The target is a DUF5071 domain-containing protein from Lachnospiraceae.

Target sequence: MTVDIDTLYEMLDEEQPIEIQEAALREARKIKSLSVLMQPVEYKLSWKNCAKVICEKNDEELNNYTYEMLEWLQDLNWPGAFLIMERLEKMDPQLLVHAFIYKVK

Starting minibinder sequence: MSIEEYMARYSRAFIRLYVRLFAMARNFLASGSGRISRRDYREVRRFIEENFPDIDADEFLRLFERYLRRGGLGNRNFILDIFRRLLRRQ

Every structure and binding outcome described here is computed rather than measured.

## Variant 1

Relative to the starting design, Met7Asp + Phe22Lys + Arg76Leu is predicted to bind worse. Originally, the binder's Met7 and Phe22 in helix 1 rest against target Val97 and Gln74, while its Arg76 in helix 4 meets target Tyr67 and forms a salt bridge with Glu71. The variant has no reliable docked structure. Placing charges at two packing sites may be costly, as may losing the bridge. The starting design remains the current lead.

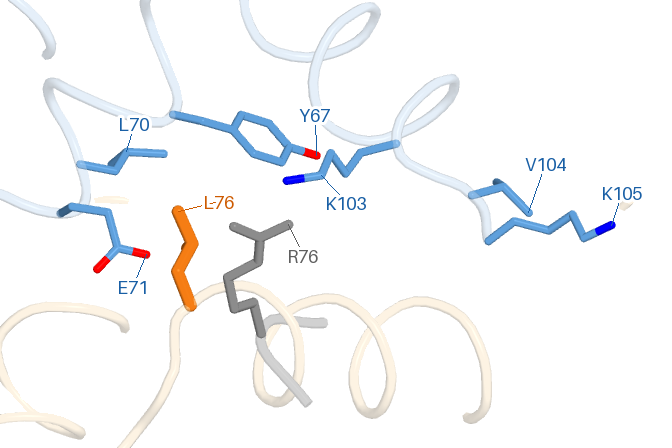
Arg76Leu near target Tyr67, Leu70 and Glu71, with the old side chain gray, the new one orange and target residues blue. Only one of the repeated predictions is pictured each time, with dashes for its possible hydrogen bonds; only those that persist from model to model count as bonds in the text.

## Variant 2

Introduced into the current lead, Arg12Lys + Ile15Val + Arg16Glu produces a predicted loss in binding. All three original helix 1 residues contact target Glu89, Arg16 through a salt bridge, and Ile15 also reaches target Leu88 and Leu96. No dependable pose emerges, but exchanging the bridge for two like charges is a plausible liability.

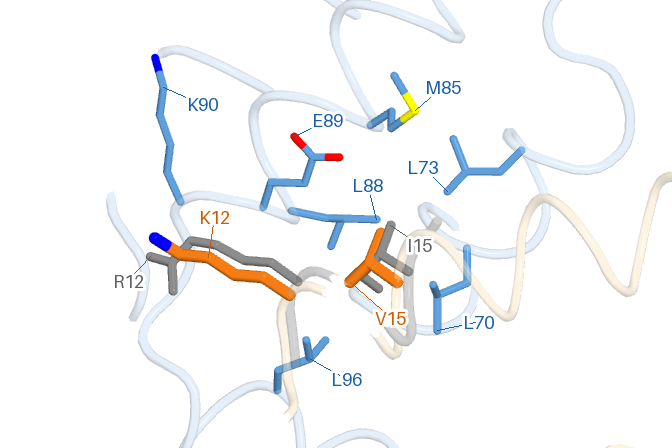
Ile15Val and Arg12Lys beside target Leu88, Glu89 and Leu96.

## Variant 3

Ile15Pro + Phe22Tyr is expected to render the binder less potent, and its placement becomes uncertain. Proline lacks the backbone NH that a helix needs, so it may distort helix 1 where Ile15 meets the target's leucines. The effect of adding a hydroxyl near target Gln74 cannot be separated from this.

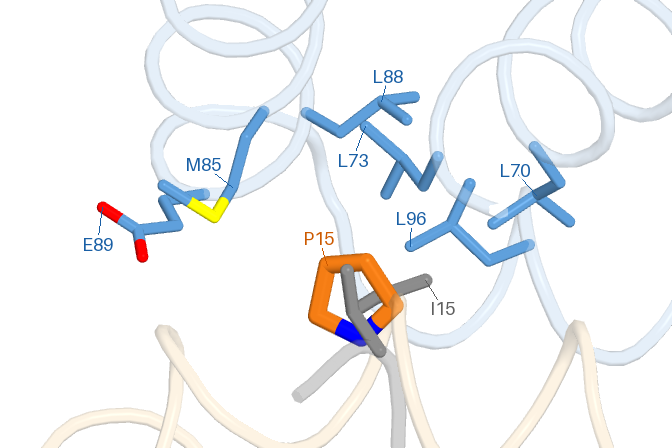
Ile15Pro among target Leu73, Leu88 and Leu96.

## Variant 4

Predicted affinity for the Arg12Trp + Ile15Thr + Arg76Lys variant goes down. Tryptophan removes a positive charge beside target Glu89, threonine brings polarity to a largely hydrophobic site, and lysine shortens the partner of target Glu71. Without a trustworthy model of the complex, each remains a possible cause.

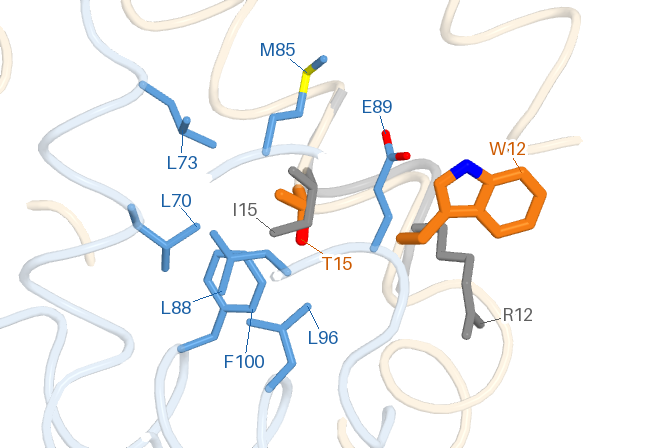
Ile15Thr and Arg12Trp near target Leu88, Glu89 and Leu96.

## Variant 5

With Met7Lys + Arg12Trp, computed affinity worsens. Met7 had supplied a nonpolar partner for target Val97, and Arg12 had lain against target Glu89. The new contacts are unresolved, though charged lysine and neutral, bulky tryptophan both look like poorer chemical matches.

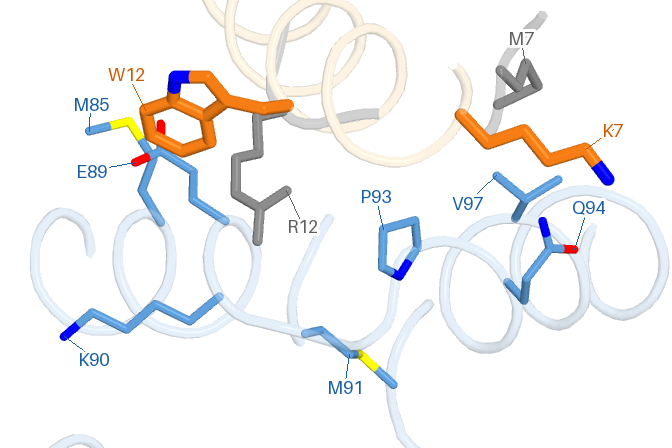
Met7Lys and Arg12Trp overlaid on the earlier pose, near target Glu89, Pro93 and Val97.

## Variant 6

Relative to the current lead, Glu4Leu + Ala8Thr + Phe22Leu is expected to bind about the same. Near the start of helix 1, Leu4 touches target Val97, whereas Glu4 touched Ile101. Thr8 and Leu22 keep their predecessors' partners, target Pro93 and Gln74, and the binder's Ile15 gains target Phe100. An aromatic ring thus seems dispensable at position 22. The lead is unchanged.

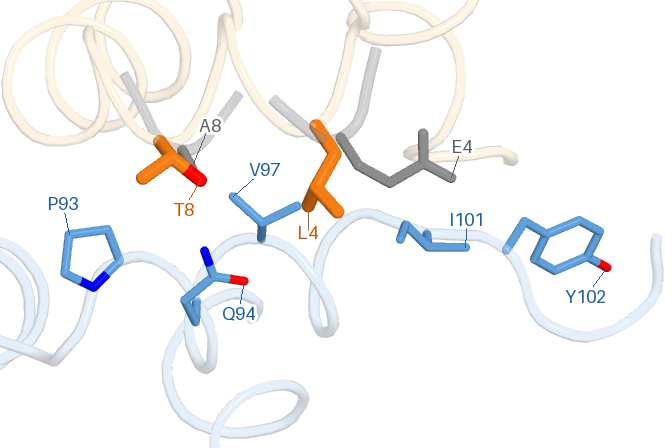
Ala8Thr and Glu4Leu beside target Pro93, Val97 and Ile101.

## Variant 7

Adding Ser11Thr + Tyr18His + Phe22Ile to the current lead produces a predicted loss in binding. The original helix 1 residues cover target Pro93, Phe100 and Gln74, respectively, but the variant cannot be placed with confidence. Histidine offers Phe100 a smaller, more polar ring, and the two β-branched replacements may suit the helix poorly.

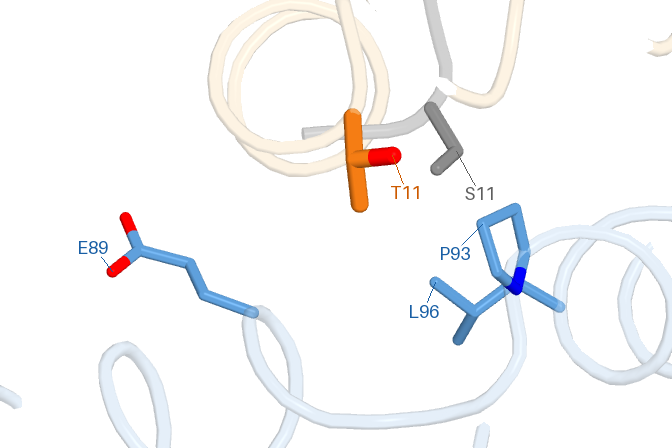
Ser11Thr near target Glu89, Pro93 and Leu96.

## Variant 8

Arg12Ala + Ile15Pro + Leu80Arg is predicted to render the binder less potent, with no convincing binding mode. Alanine gives up the side chain that reached target Glu89, and proline again threatens helix 1. In helix 4, arginine puts a charge where Leu80 nestled against the target's hydrophobic Phe100 and Ile101.

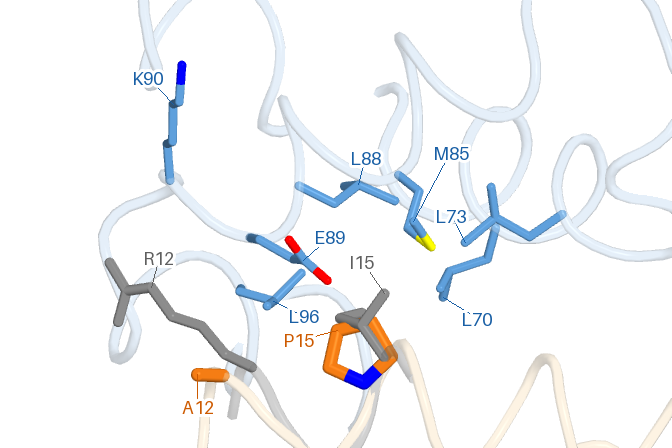
Ile15Pro and Arg12Ala overlaid on the earlier pose, near target Leu88, Glu89 and Leu96.

## Variant 9

Predicted affinity for the Arg16Phe + Phe22Val variant falls. Phenylalanine cannot maintain the salt bridge to target Glu89, and valine has less reach toward target Gln74. The docking is unreliable, but this second setback involving Arg16 suggests that its charge matters.

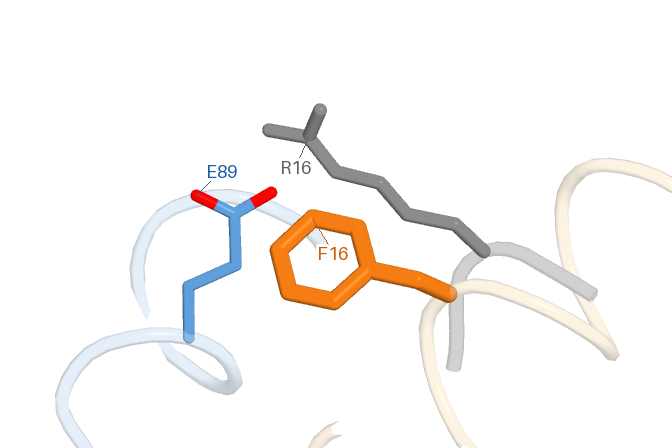
Arg16Phe beside target Glu89.

## Variant 10

With Ala8Val + Phe22Gln, computed affinity improves. Ala8 touched only target Pro93, whereas Val8 spans Pro93, Gln94 and Val97, apparently filling spare room with nonpolar surface. Gln22 still lies against target Gln74, now pairing one polar side chain with another. Either mutation could be responsible, and both pass into the new lead.

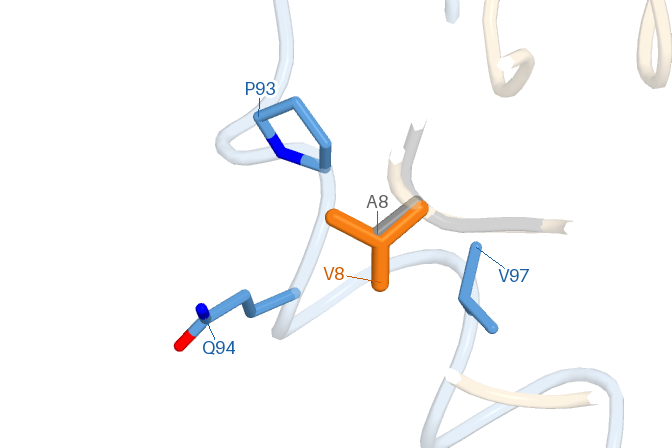
Ala8Val against target Pro93, Gln94 and Val97.

## Variant 11

Relative to the current lead, Phe14Leu + Ile15Leu + Gly74Ser is predicted to bind better. In helix 1, Leu14 preserves the contact with target Phe100. Leu15 keeps target Glu89 and exchanges Leu96 for Leu73 and Leu88, so its different branching may fit this hydrophobic patch better. The binder's loop position 74 makes no lasting contact before or after.

The predicted gain comes even though the binder's Glu4 loses a hydrogen bond to target Tyr102, and its Arg76 and Leu80 lose touch with target Phe100. All three mutations are carried forward.

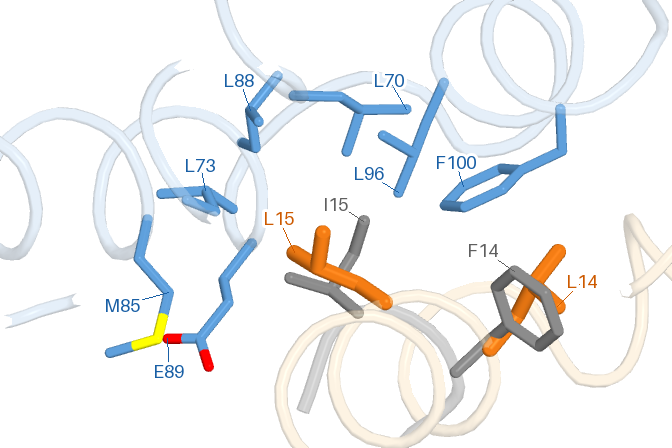
Ile15Leu and Phe14Leu among target Leu73, Leu88, Leu96 and Phe100.

## Variant 12

Introduced into the current lead, Ser11Ala + Arg76Val + Leu80Ala produces a predicted gain in binding. Arg76, by now without its salt bridge, lay against target Tyr67 and Tyr102; Val76 instead meets Tyr67, Leu70 and Phe100. Ala11 and Ala80 retain target Pro93 and Ile101, and the binder's Asn77 gains a hydrogen bond to the backbone of target Phe100.

Smaller side chains may let helix 4 settle closer. Leucine at position 76 fared poorly, but alongside different mutations, so the comparison is inconclusive. This variant becomes the lead.

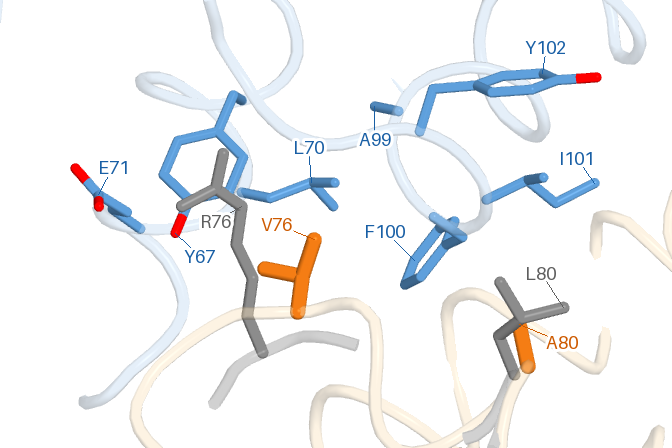
Arg76Val and Leu80Ala near target Tyr67, Leu70, Phe100 and Ile101.

## Variant 13

Leu29Glu + Asp81Glu leaves the binder's predicted potency about the same. These positions, in helices 1 and 4, make no persistent contact with the target in either form, which probably explains the indifference. Neither mutation is kept.

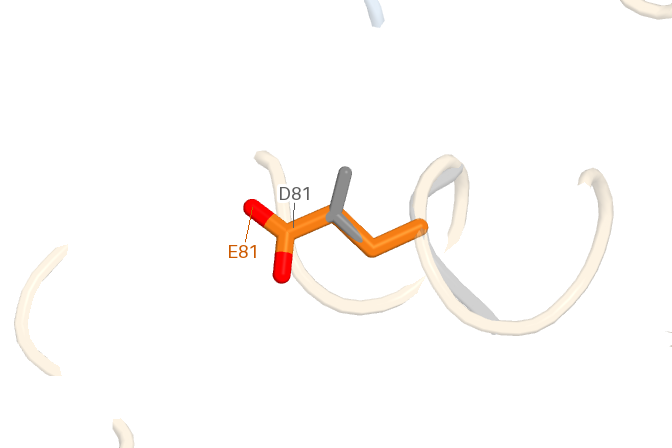
Asp81Glu, with no target residue close enough to draw.

## Variant 14

Predicted affinity for the Leu14Lys + Arg26Thr + Asn77Tyr variant drops sharply, and no credible pose remains. In the lead, Leu14 and Asn77 engage the ring and backbone of target Phe100. Arg26, in helix 1, hydrogen-bonds to the backbone of target Gln74 and forms a salt bridge with Asp75. Threonine cannot supply that charge, while lysine and bulky tyrosine may both disrupt the fit around Phe100.

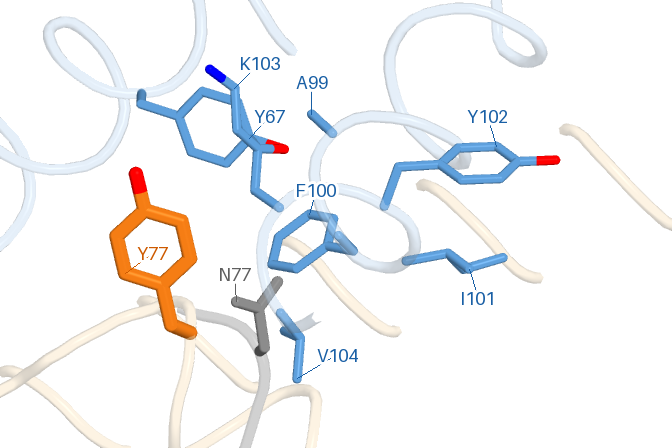
Asn77Tyr near target Ala99, Phe100 and Ile101.

## Variant 15

With Met7Asn + Arg12Trp + Gln22Ser, computed affinity worsens greatly. Met7 covered target Val97, Phe100 and Ile101, but Asn7 touches only Pro93. The binder's Glu4 also loses target Ile101, and its Val8 loses Gln94 and Val97. Ser22 keeps target Gln74, while Trp12 reaches target Glu89, where Arg12 no longer had a stable contact, and Ala11 gains target Leu96. These additions apparently cannot offset the loss of hydrophobic packing near the start of helix 1.

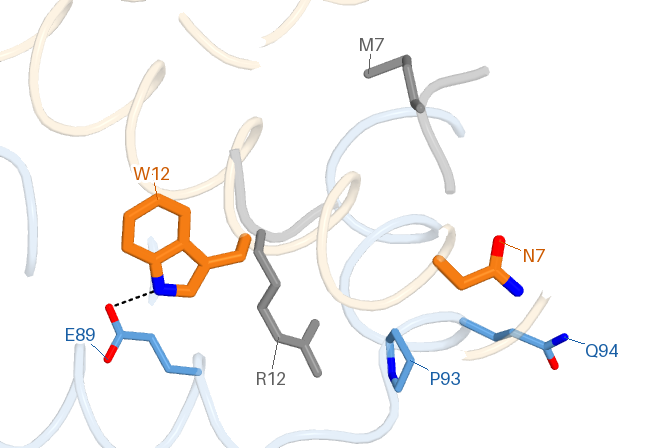
Met7Asn and Arg12Trp near target Glu89, Pro93 and Gln94, with the old binder overlaid on the new pose.

## Variant 16

Relative to the current lead, Glu4Thr + Val8Tyr + Tyr18Arg is expected to bind far worse. Thr4 retains target Ile101, but Tyr8 loses target Val97, perhaps being too large for the space. Tyr18 lay against target Leu70 and Phe100 and hydrogen-bonded to the Leu70 backbone; Arg18 keeps only Phe100, suggesting that both ring and hydroxyl were useful. The binder's Ala80 also parts from target Ile101.

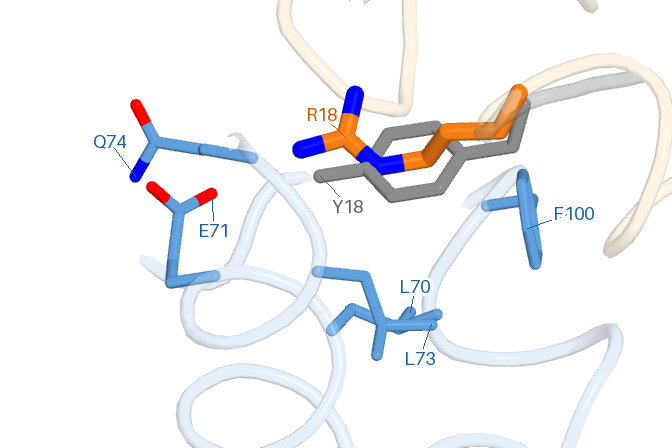
Tyr18Arg near target Leu70, Gln74 and Phe100.

## Variant 17

Adding Ala11Val + Arg12Lys + Leu15Thr to the current lead produces a predicted loss in binding. Val11 extends from target Pro93 to Leu96 and Val97, and Lys12, like Arg12, has no regular partner. Thr15 gives up target Leu88, hydrogen-bonds to Glu89 and touches Leu96 and Phe100, while the binder's Tyr18 gains target Leu73. These mostly added contacts do not explain the decline, although partly burying a hydroxyl may carry a cost.

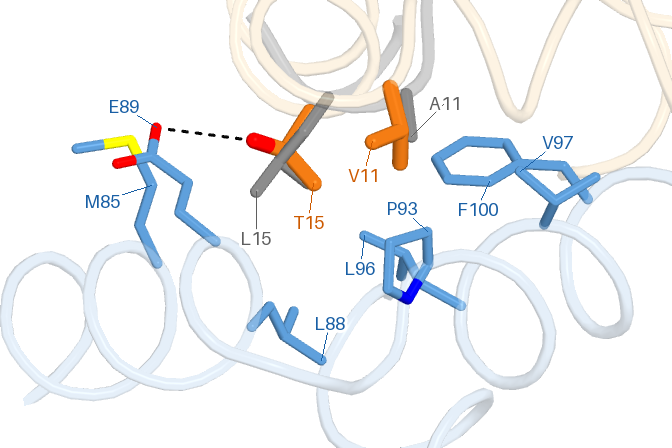
Leu15Thr and Ala11Val among target Leu88, Glu89, Leu96 and Val97.

## What the predictions favor

The best design is variant 12, predicted to bind far better than the start, with a confidently modelled interface. It carries Ala8Val + Ser11Ala + Phe14Leu + Ile15Leu + Phe22Gln + Gly74Ser + Arg76Val + Leu80Ala.

Final sequence: MSIEEYMVRYARALLRLYVRLQAMARNFLASGSGRISRRDYREVRRFIEENFPDIDADEFLRLFERYLRRGGLSNVNFIADIFRRLLRRQ

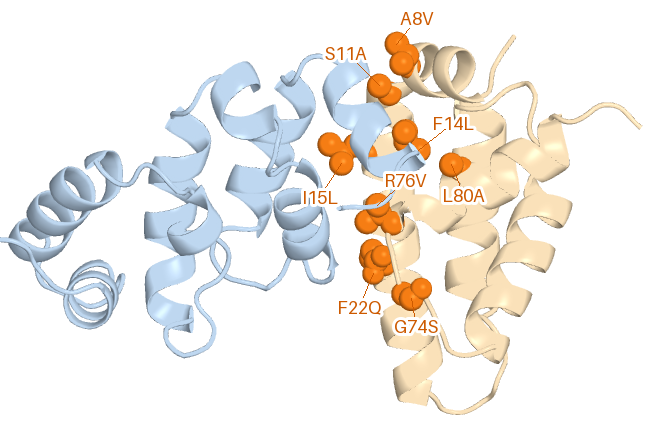
The final complex, with the target pale blue, the binder pale orange and side chains that differ from the start as orange spheres.

Because mutations came in groups, individual preferences are inferences. Along binder helix 1, the predictions favor nonpolar side chains of moderate size: Met7 and Val8 around target Val97, Leu14 on Phe100, Leu15 on Leu88, and Val19 on Leu73 and Leu76. Small Ala11 suits target Pro93, while Tyr18 supplies a ring and a hydrogen bond at target Leu70. In helix 4, compact Val76 and Ala80 meet the target's Tyr67, Leu70, Phe100 and Ile101, with Asn77 bonding to the Phe100 backbone.

Polar partners complete the interface: binder Arg16 for target Glu89, Arg26 for Asp75, and Gln22 against Gln74. The predictions argue against removing those arginines, placing proline in helix 1, adding bulk at position 8, or putting charged or polar replacements at binder positions 7, 14 and 15.